# Editing a minibinder against a DinB superfamily protein

The target was a DinB superfamily protein from Propionibacteriales, or possibly one domain of it: MSAPPDPIELRPGGADEAATLVGYLAFLRSQVTTAVLSLDPVVQRRSRLPSGWSPLELLSHLLHMERRWFLWGFGAEPVGRPWGDLDVDDPDAVGGARWHVPDDVDAAGLVARLDEVAAATEVVLSSTPLEQRARTGGRFADEQDAPTLRAIAFHVLHEYARHAGHLDIAVELAEGT

The starting design was a 63-residue minibinder: MSFDPKNLQDAKKEALKYAKEEVKKASKIDSSSEANEKTFTESMRKAIRYLKKEFGLNVDLLF

Predicted starting complex, target first:
Amino acid sequence: MSAPPDPIELRPGGADEAATLVGYLAFLRSQVTTAVLSLDPVVQRRSRLPSGWSPLELLSHLLHMERRWFLWGFGAEPVGRPWGDLDVDDPDAVGGARWHVPDDVDAAGLVARLDEVAAATEVVLSSTPLEQRARTGGRFADEQDAPTLRAIAFHVLHEYARHAGHLDIAVELAEGT
Amino acid sequence: MSFDPKNLQDAKKEALKYAKEEVKKASKIDSSSEANEKTFTESMRKAIRYLKKEFGLNVDLLF
């Protein structure tokens, strides 16, 4: 498992677009995982928000979101439980399919899985033109539905950035400051 | 089920509700987690495609 890279230095003549995406994704994944792991395991599973999600559930969502967009999406790879951040087995779950992390899954396990997904994403972004469209047969059934790698990468970046901000607030609430 | 979403977030809720209802129906025959996951995936794919084509709502962006 490689250490997360330092933040990309933003200056004229810096890294190309794909390398910039890789750098920001790695930075944001590191921010999210560090924040969740800094919390006591009981606190990781507790929601302090009316929306009901816990820090651990948010981490699980980001893992499965990246899997759905890069592995199952761009690569059209068959993935187990592409909706594994949801409780698809509970027909009575309130508010639709809300995020859920089974009792036997912990933060370290989610981080290990995220590291594996991140490595795969980084290979794709480092070796594939950003204008290449996703393969069909996975998440995207038809070529007309298949987005470019660029679109997928920016969507995933957006998800990480948005939820990193949500997590910052959740951690602040957990620390009572 | 008939979808009538007013916005993208409403469409997300409708897709999830549809998929959960389809799992509930199918689980009367086979309630294994594997079967539930398969039904949920197929139902989500159908709902997302339908909402995009019929309402121009690209719900896939929320998952």

The site combined target helices bearing Arg68, Trp69, Trp72 and His155 with loops around Trp83, Asp89, Ala97 and Arg139. The binder met it with two helices and a C-terminal tail. All structures and binding effects described here were computed, not measured. Each candidate was made from, and compared with, the best design so far, called the reference.

## Candidate 1

The edits were lysine 24 to arginine, glutamate 37 to lysine, methionine 44 to leucine and arginine 49 to glutamine. This variant was predicted to be a much weaker binder, with no reliable placement on the target. Binder Glu37 had formed a salt bridge with target Arg81, so lysine there may have turned attraction into repulsion, although the other edits also altered contacting residues.

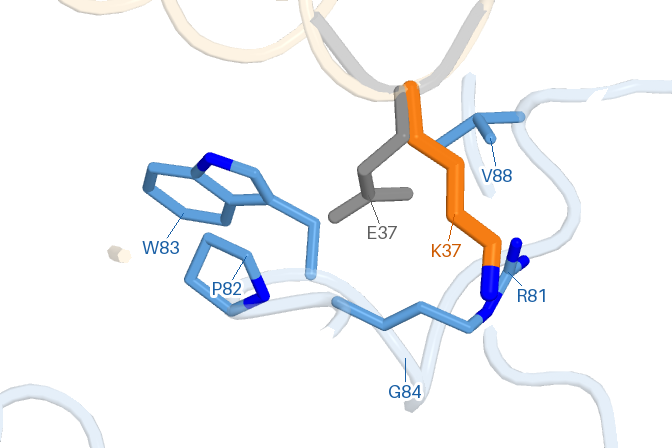
Glutamate 37 to lysine, overlaid on the reference pose near target Arg81 and Trp83, with the old side chain gray, the new one orange and target residues blue. Each close-up shows one of several predicted models, with close polar atoms joined by dashes; some don't hold up in repeat predictions, and the text doesn't count them.

## Candidate 2

Changing lysine 20 to valine and threonine 41 to methionine was predicted to loosen binding greatly, and the pose became uncertain. From helix 1, binder Lys20 had hydrogen-bonded to the backbone of target Asp87 and Asp90. From helix 2, Thr41 had done so to target Trp83. Neither replacement had a comparable polar group.

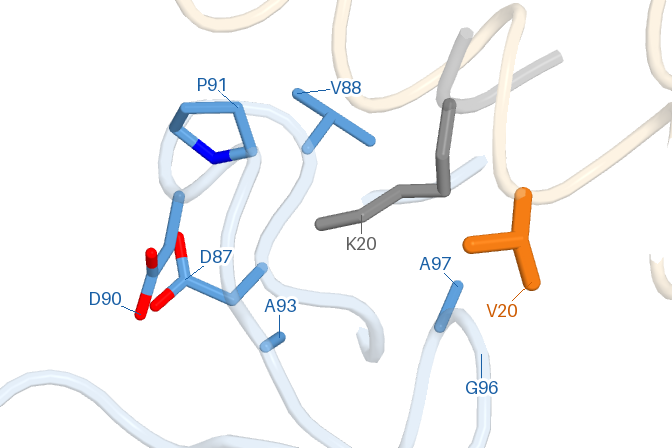
Lysine 20 to valine, overlaid on the reference pose near target Asp87, Asp90 and Pro91.

## Candidate 3

With alanine 15 to valine and leucine 16 to isoleucine, the design performed better in prediction and became the reference. Binder Ile16 kept leucine's contact with target Ala97 and also reached Leu86, suggesting a closer hydrophobic fit. Val15 made no lasting target contact, but could have contributed through the helix.

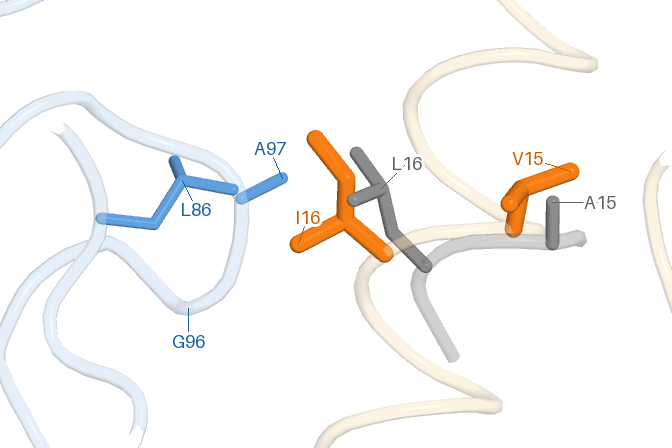
Leucine 16 to isoleucine and alanine 15 to valine, with target Leu86, Gly96 and Ala97.

## Candidate 4

Serine 33 to alanine and arginine 45 to glutamine gave a weaker predicted binder. Binder Ala33 could not supply serine's hydrogen bond to target Asp89. The shorter Gln45 lay against target Trp72 instead of bonding to the Gly138 backbone, apparently a poor exchange.

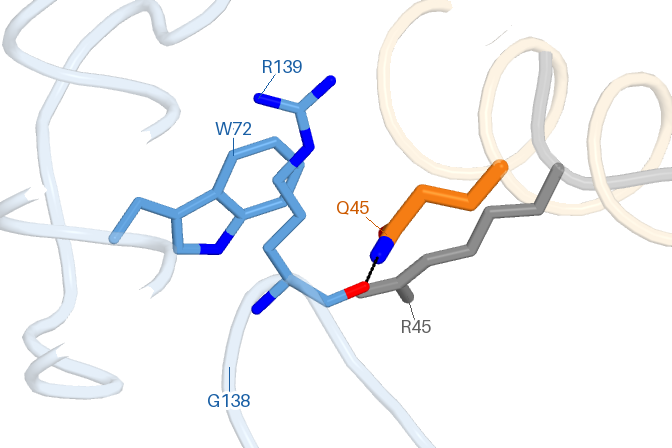
Arginine 45 to glutamine, with target Trp72, Gly138 and Arg139.

## Candidate 5

After threonine 41 to valine and aspartate 60 to tyrosine, the design was expected to bind more loosely. Binder Val41 still touched target Trp72 but lacked the hydroxyl that had bonded to Trp83. In the tail, Tyr60 rested on target Trp69 and Phe140, giving up a salt bridge and backbone hydrogen bond to Arg139. The new packing seemingly did not repay these polar losses.

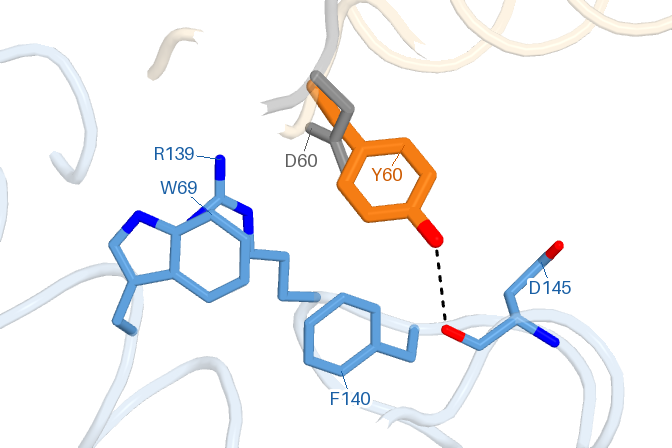
Aspartate 60 to tyrosine, with target Trp69, Arg139 and Phe140.

## Candidate 6

This candidate combined lysine 24 to asparagine, phenylalanine 40 to tryptophan, arginine 49 to serine and aspartate 60 to arginine. Its computed performance was far worse. Binder Trp40 extended to target Ala97, but Ile16 lost target Leu86, perhaps through crowding. The other edits removed salt bridges to target Asp92, Asp145 and Arg139, so the cause remained unresolved.

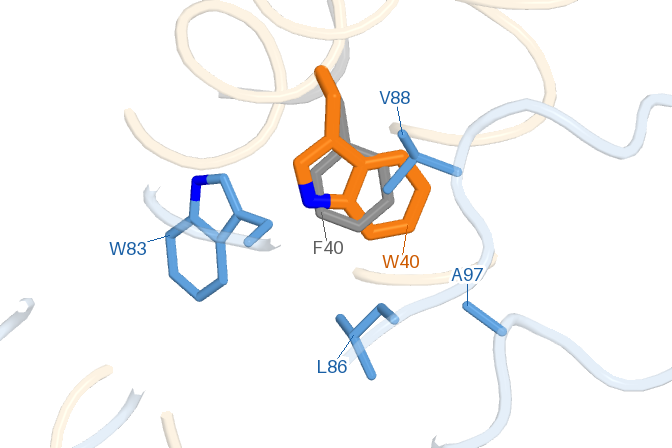
Phenylalanine 40 to tryptophan, with target Trp83, Leu86, Val88 and Ala97.

## Candidate 7

The edits were serine 2 to glycine, isoleucine 48 to phenylalanine and leucine 51 to isoleucine. The variant was the stronger predicted binder and became the reference. The larger binder Phe48 reached target Trp83, which isoleucine had not, and Leu61 gained contact with target Trp69. Aromatic packing was a plausible explanation, though Gly2 and Ile51, neither steadily touching the target, were not tested separately.

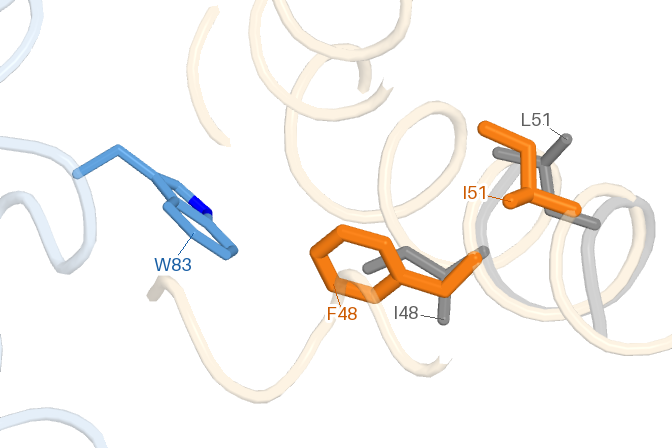
Isoleucine 48 to phenylalanine and leucine 51 to isoleucine, with target Trp83.

## Candidate 8

Aspartate 60 to isoleucine, leucine 61 to valine and phenylalanine 63 to isoleucine made predicted binding much looser. The binder's tail kept backbone hydrogen bonds to target His155 and Arg68. However, Ile60 lost aspartate's bonds to target Arg139, the shorter Val61 no longer packed against target Trp69 or His155, and Phe48 left target Trp83. Backbone anchoring alone seemed insufficient.

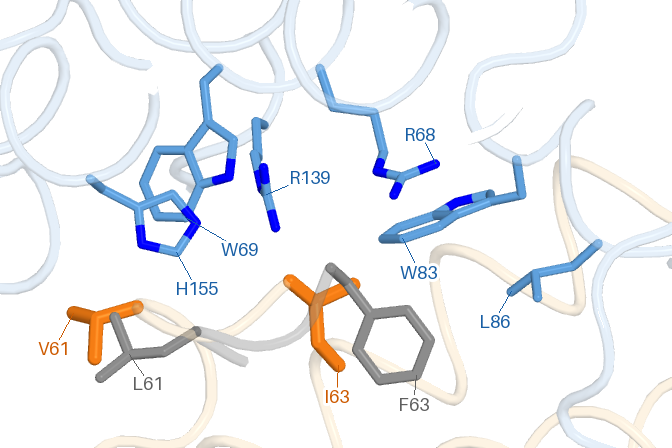
Phenylalanine 63 to isoleucine and leucine 61 to valine, with target Arg68, Trp69, Trp83 and His155.

## Candidate 9

With arginine 49 to histidine, aspartate 60 to serine, leucine 61 to lysine and leucine 62 to valine, the model performed far worse and found no dependable pose. Binder Ser60 lacked the charge that had paired with target Arg139. Lys61 introduced a charge where leucine had lain against target Trp69 and His155, probably an unfavorable setting.

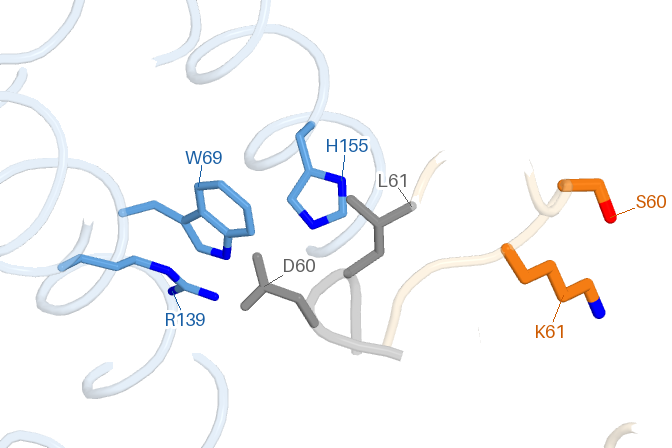
Aspartate 60 to serine and leucine 61 to lysine, overlaid on the reference pose near target Trp69, Arg139 and His155.

## Candidate 10

Lysine 24 to valine, phenylalanine 40 to isoleucine and phenylalanine 63 to isoleucine produced a much weaker predicted binder, without a trustworthy pose. Both binder rings had packed against target Trp83, and isoleucine offered less surface. Val24 also could not replace lysine's salt bridge to target Asp92.

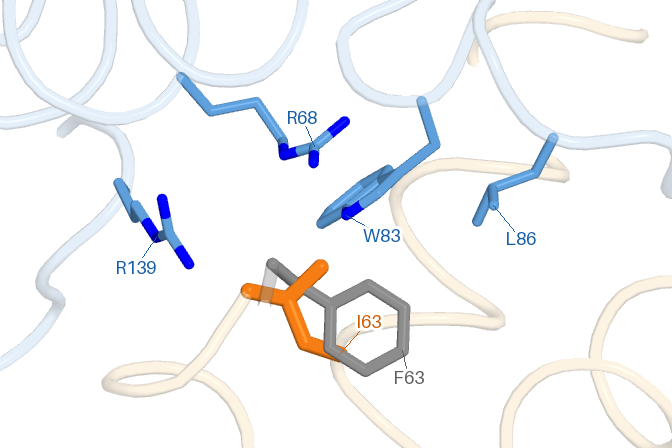
Phenylalanine 63 to isoleucine, with target Arg68, Trp83 and Leu86.

## Candidate 11

Changing lysine 20 to tyrosine and arginine 49 to asparagine was predicted to loosen binding sharply, leaving the pose unsettled. Binder Arg49 had no persistent target contact in this reference, which made position 20 the likelier cause. A rigid ring could hardly mimic the flexible lysine that had bonded to the backbone of target Asp87 and Gly96.

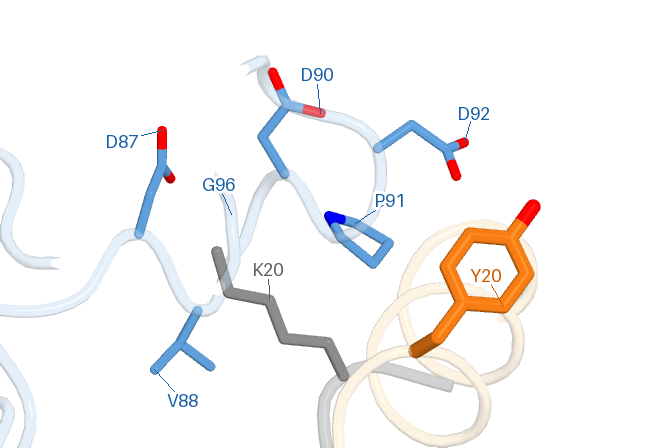
Lysine 20 to tyrosine, overlaid on the reference pose near target Asp87, Pro91 and Gly96.

## Candidate 12

The variant with lysine 12 to tyrosine, lysine 20 to histidine and arginine 45 to proline performed far worse in prediction. Binder Tyr12 gained a hydrogen bond to target Trp99, but His20 lost the one to target Gly96 while keeping Asp87. Pro45 gave up the bond to target Gly138 and, lacking a backbone NH, may have distorted helix 2.

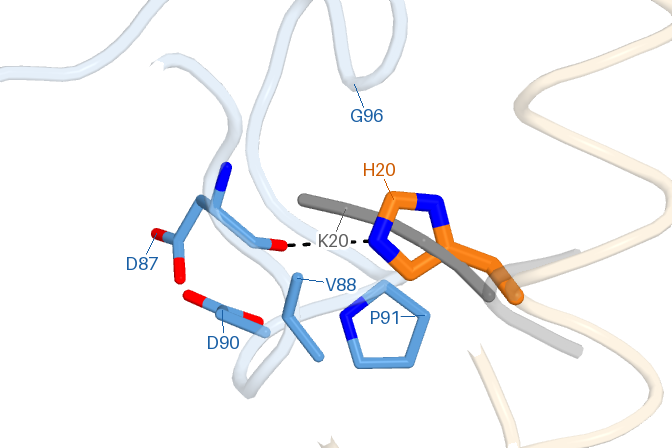
Lysine 20 to histidine, with target Asp87, Pro91 and Gly96.

## Candidate 13

The edits were lysine 13 to valine, isoleucine 16 to tyrosine, threonine 41 to valine and aspartate 60 to tyrosine. The result was a much weaker predicted binder. Binder Tyr16 reached target Trp83 and Tyr60 spread over target Phe140, Asp145 and Pro147. Yet the Thr41 hydrogen bond and Asp60's bonds to target Arg139 vanished again, as did the salt bridge from binder Glu37 to target Arg81.

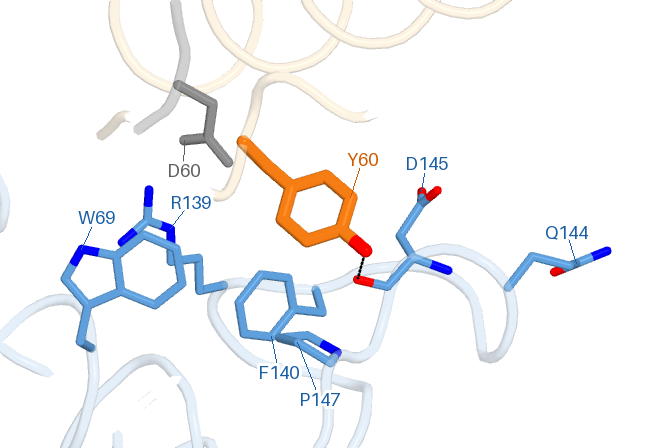
Aspartate 60 to tyrosine, with target Arg139, Phe140, Asp145 and Pro147.

## Candidate 14

After lysine 20 to tyrosine, valine 23 to tyrosine, serine 33 to tyrosine and leucine 62 to serine, the design was expected to bind far more loosely, and its placement was uncertain. The binder's new rings probably crowded the target loop around Val88 and Asp89, where Lys20 and Ser33 had made hydrogen bonds.

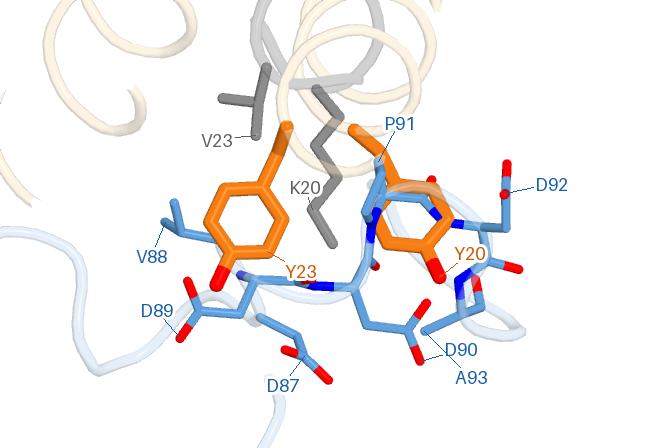
Lysine 20 to tyrosine and valine 23 to tyrosine, overlaid on the reference pose near target Asp87, Val88 and Asp89.

## Candidate 15

With glutamate 14 to glutamine, isoleucine 29 to lysine, tyrosine 50 to glutamate and lysine 53 to glutamate, the design performed better in prediction and became the reference. None of these positions held a steady target contact before or after, and binder Asp60 even lost its salt bridge to target Arg139. The contacts did not explain the gain.

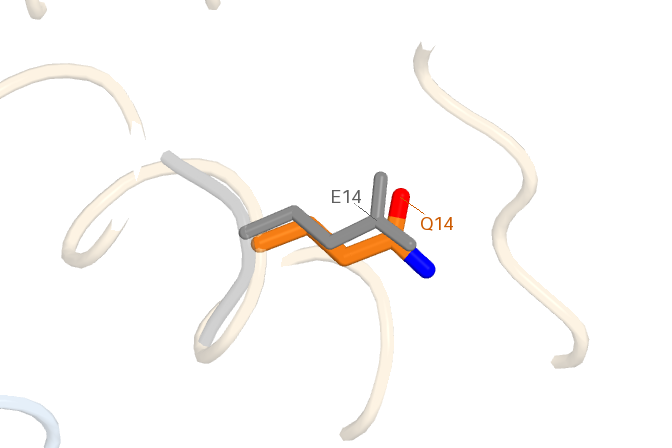
Glutamate 14 to glutamine, with no target residue close enough to be drawn.

## Candidate 16

Glutamate 21 to aspartate and phenylalanine 63 to leucine gave a much weaker predicted binder. Binder Leu63 still touched target Trp83 and Arg68, but Leu61 lost target Trp69, and Asp60 traded its backbone bond to target Arg139 for a salt bridge. The ring may have helped seat the tail. Alternatively, Asp21, away from the target, may have destabilized helix 1.

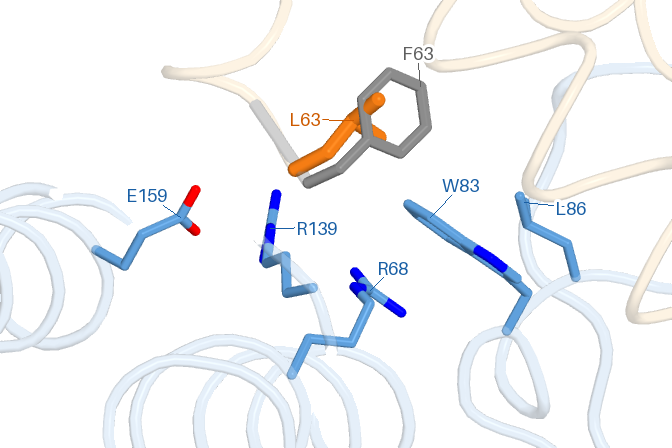
Phenylalanine 63 to leucine, with target Arg68, Trp83 and Arg139.

## Candidate 17

Lysine 12 to glutamate and leucine 62 to valine loosened predicted binding. Binder Glu12 formed a salt bridge with target Arg98, while Val62, like leucine, only grazed the target. Meanwhile, binder Ile16 lost target Leu86 and Ala97, suggesting that the new pairing came at the expense of helix 1 packing.

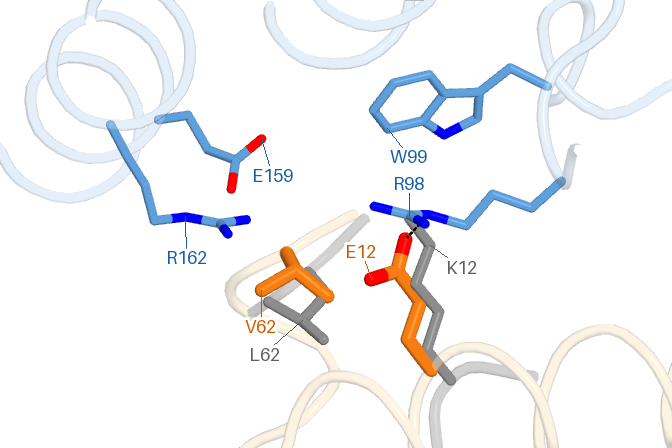
Leucine 62 to valine and lysine 12 to glutamate, with target Arg98, Trp99, Glu159 and Arg162.

## Candidate 18

The variant with asparagine 36 to alanine, lysine 38 to glutamate, phenylalanine 48 to valine and glutamate 53 to lysine performed far worse in prediction. Binder Ala36 could not hydrogen-bond to target Asp89, and Ser33 let go of it too. Val48 fell short of target Trp83. Salt bridges gained elsewhere apparently did not compensate.

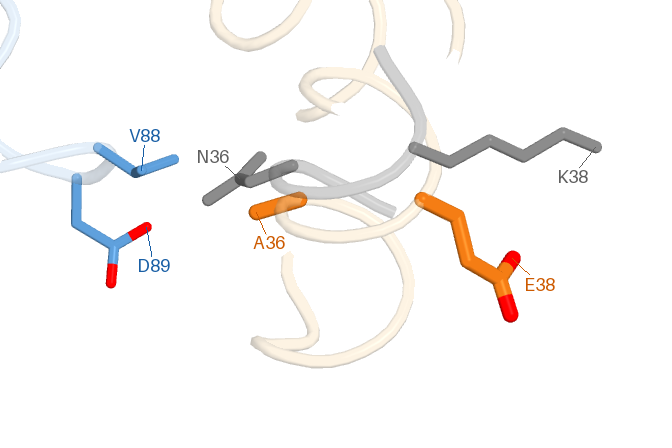
Asparagine 36 to alanine and lysine 38 to glutamate, with target Val88 and Asp89.

## Candidate 19

Glutamate 37 to tyrosine and threonine 41 to serine yielded a much weaker predicted binder. Binder Tyr37 packed broadly along the target loop but offered target Arg81 a hydrogen bond in place of a salt bridge. Ser41 kept its bond to target Trp83 but, without threonine's methyl group, lost Trp72. Either loss could have mattered.

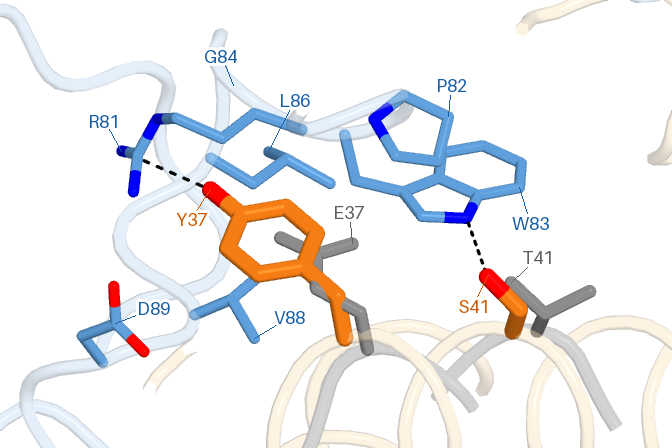
Glutamate 37 to tyrosine and threonine 41 to serine, with target Arg81, Pro82, Trp83 and Val88.

## What the target wanted

The best design was candidate 15, which also carried the edits of candidates 3 and 7: MGFDPKNLQDAKKQVIKYAKEEVKKASKKDSSSEANEKTFTESMRKAFREIKEEFGLNVDLLF

It was predicted to bind far better than the start, with a confidently modelled interface.

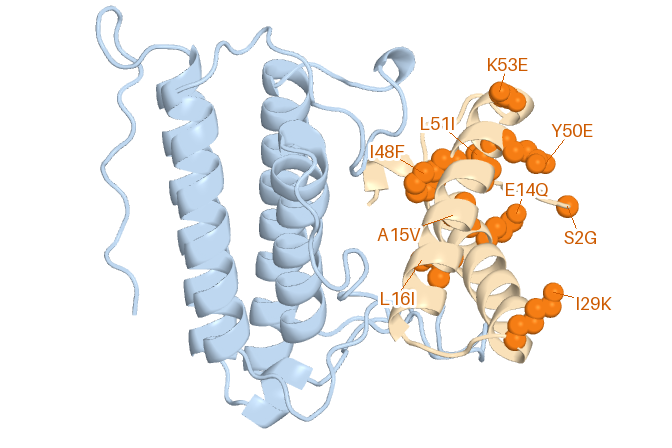
The final complex, with the target pale blue, the binder pale orange and side chains that differ from the start as orange spheres.

Because edits came in groups, individual preferences remained inferences. The predictions favored a hydrophobic cluster around target Trp83, made of binder Phe40, Met44, Phe48 and Phe63. Beside it, binder Ile16 covered target Leu86 and Ala97, and Leu61 lay against target Trp69 and His155. Binder Thr41 supplied both a methyl for target Trp72 and a hydroxyl for Trp83.

Around this core, the predictions favored specific polar partners. Long, basic binder Lys20 and Arg45 reached the target's loop backbones, and Lys24 lay on target Pro91. Small, polar Ser33 and Asn36 bonded to target Asp89, and acidic Glu37 paired with target Arg81. Aspartate was preferred at binder position 60, where the backbone bond to target Arg139 persisted without the salt bridge.

The predictions argued against shrinking the binder's aromatic rings, replacing its polar anchors with bulky or nonpolar side chains, and putting proline in helix 2. New contacts did not appear to pay when they displaced established ones.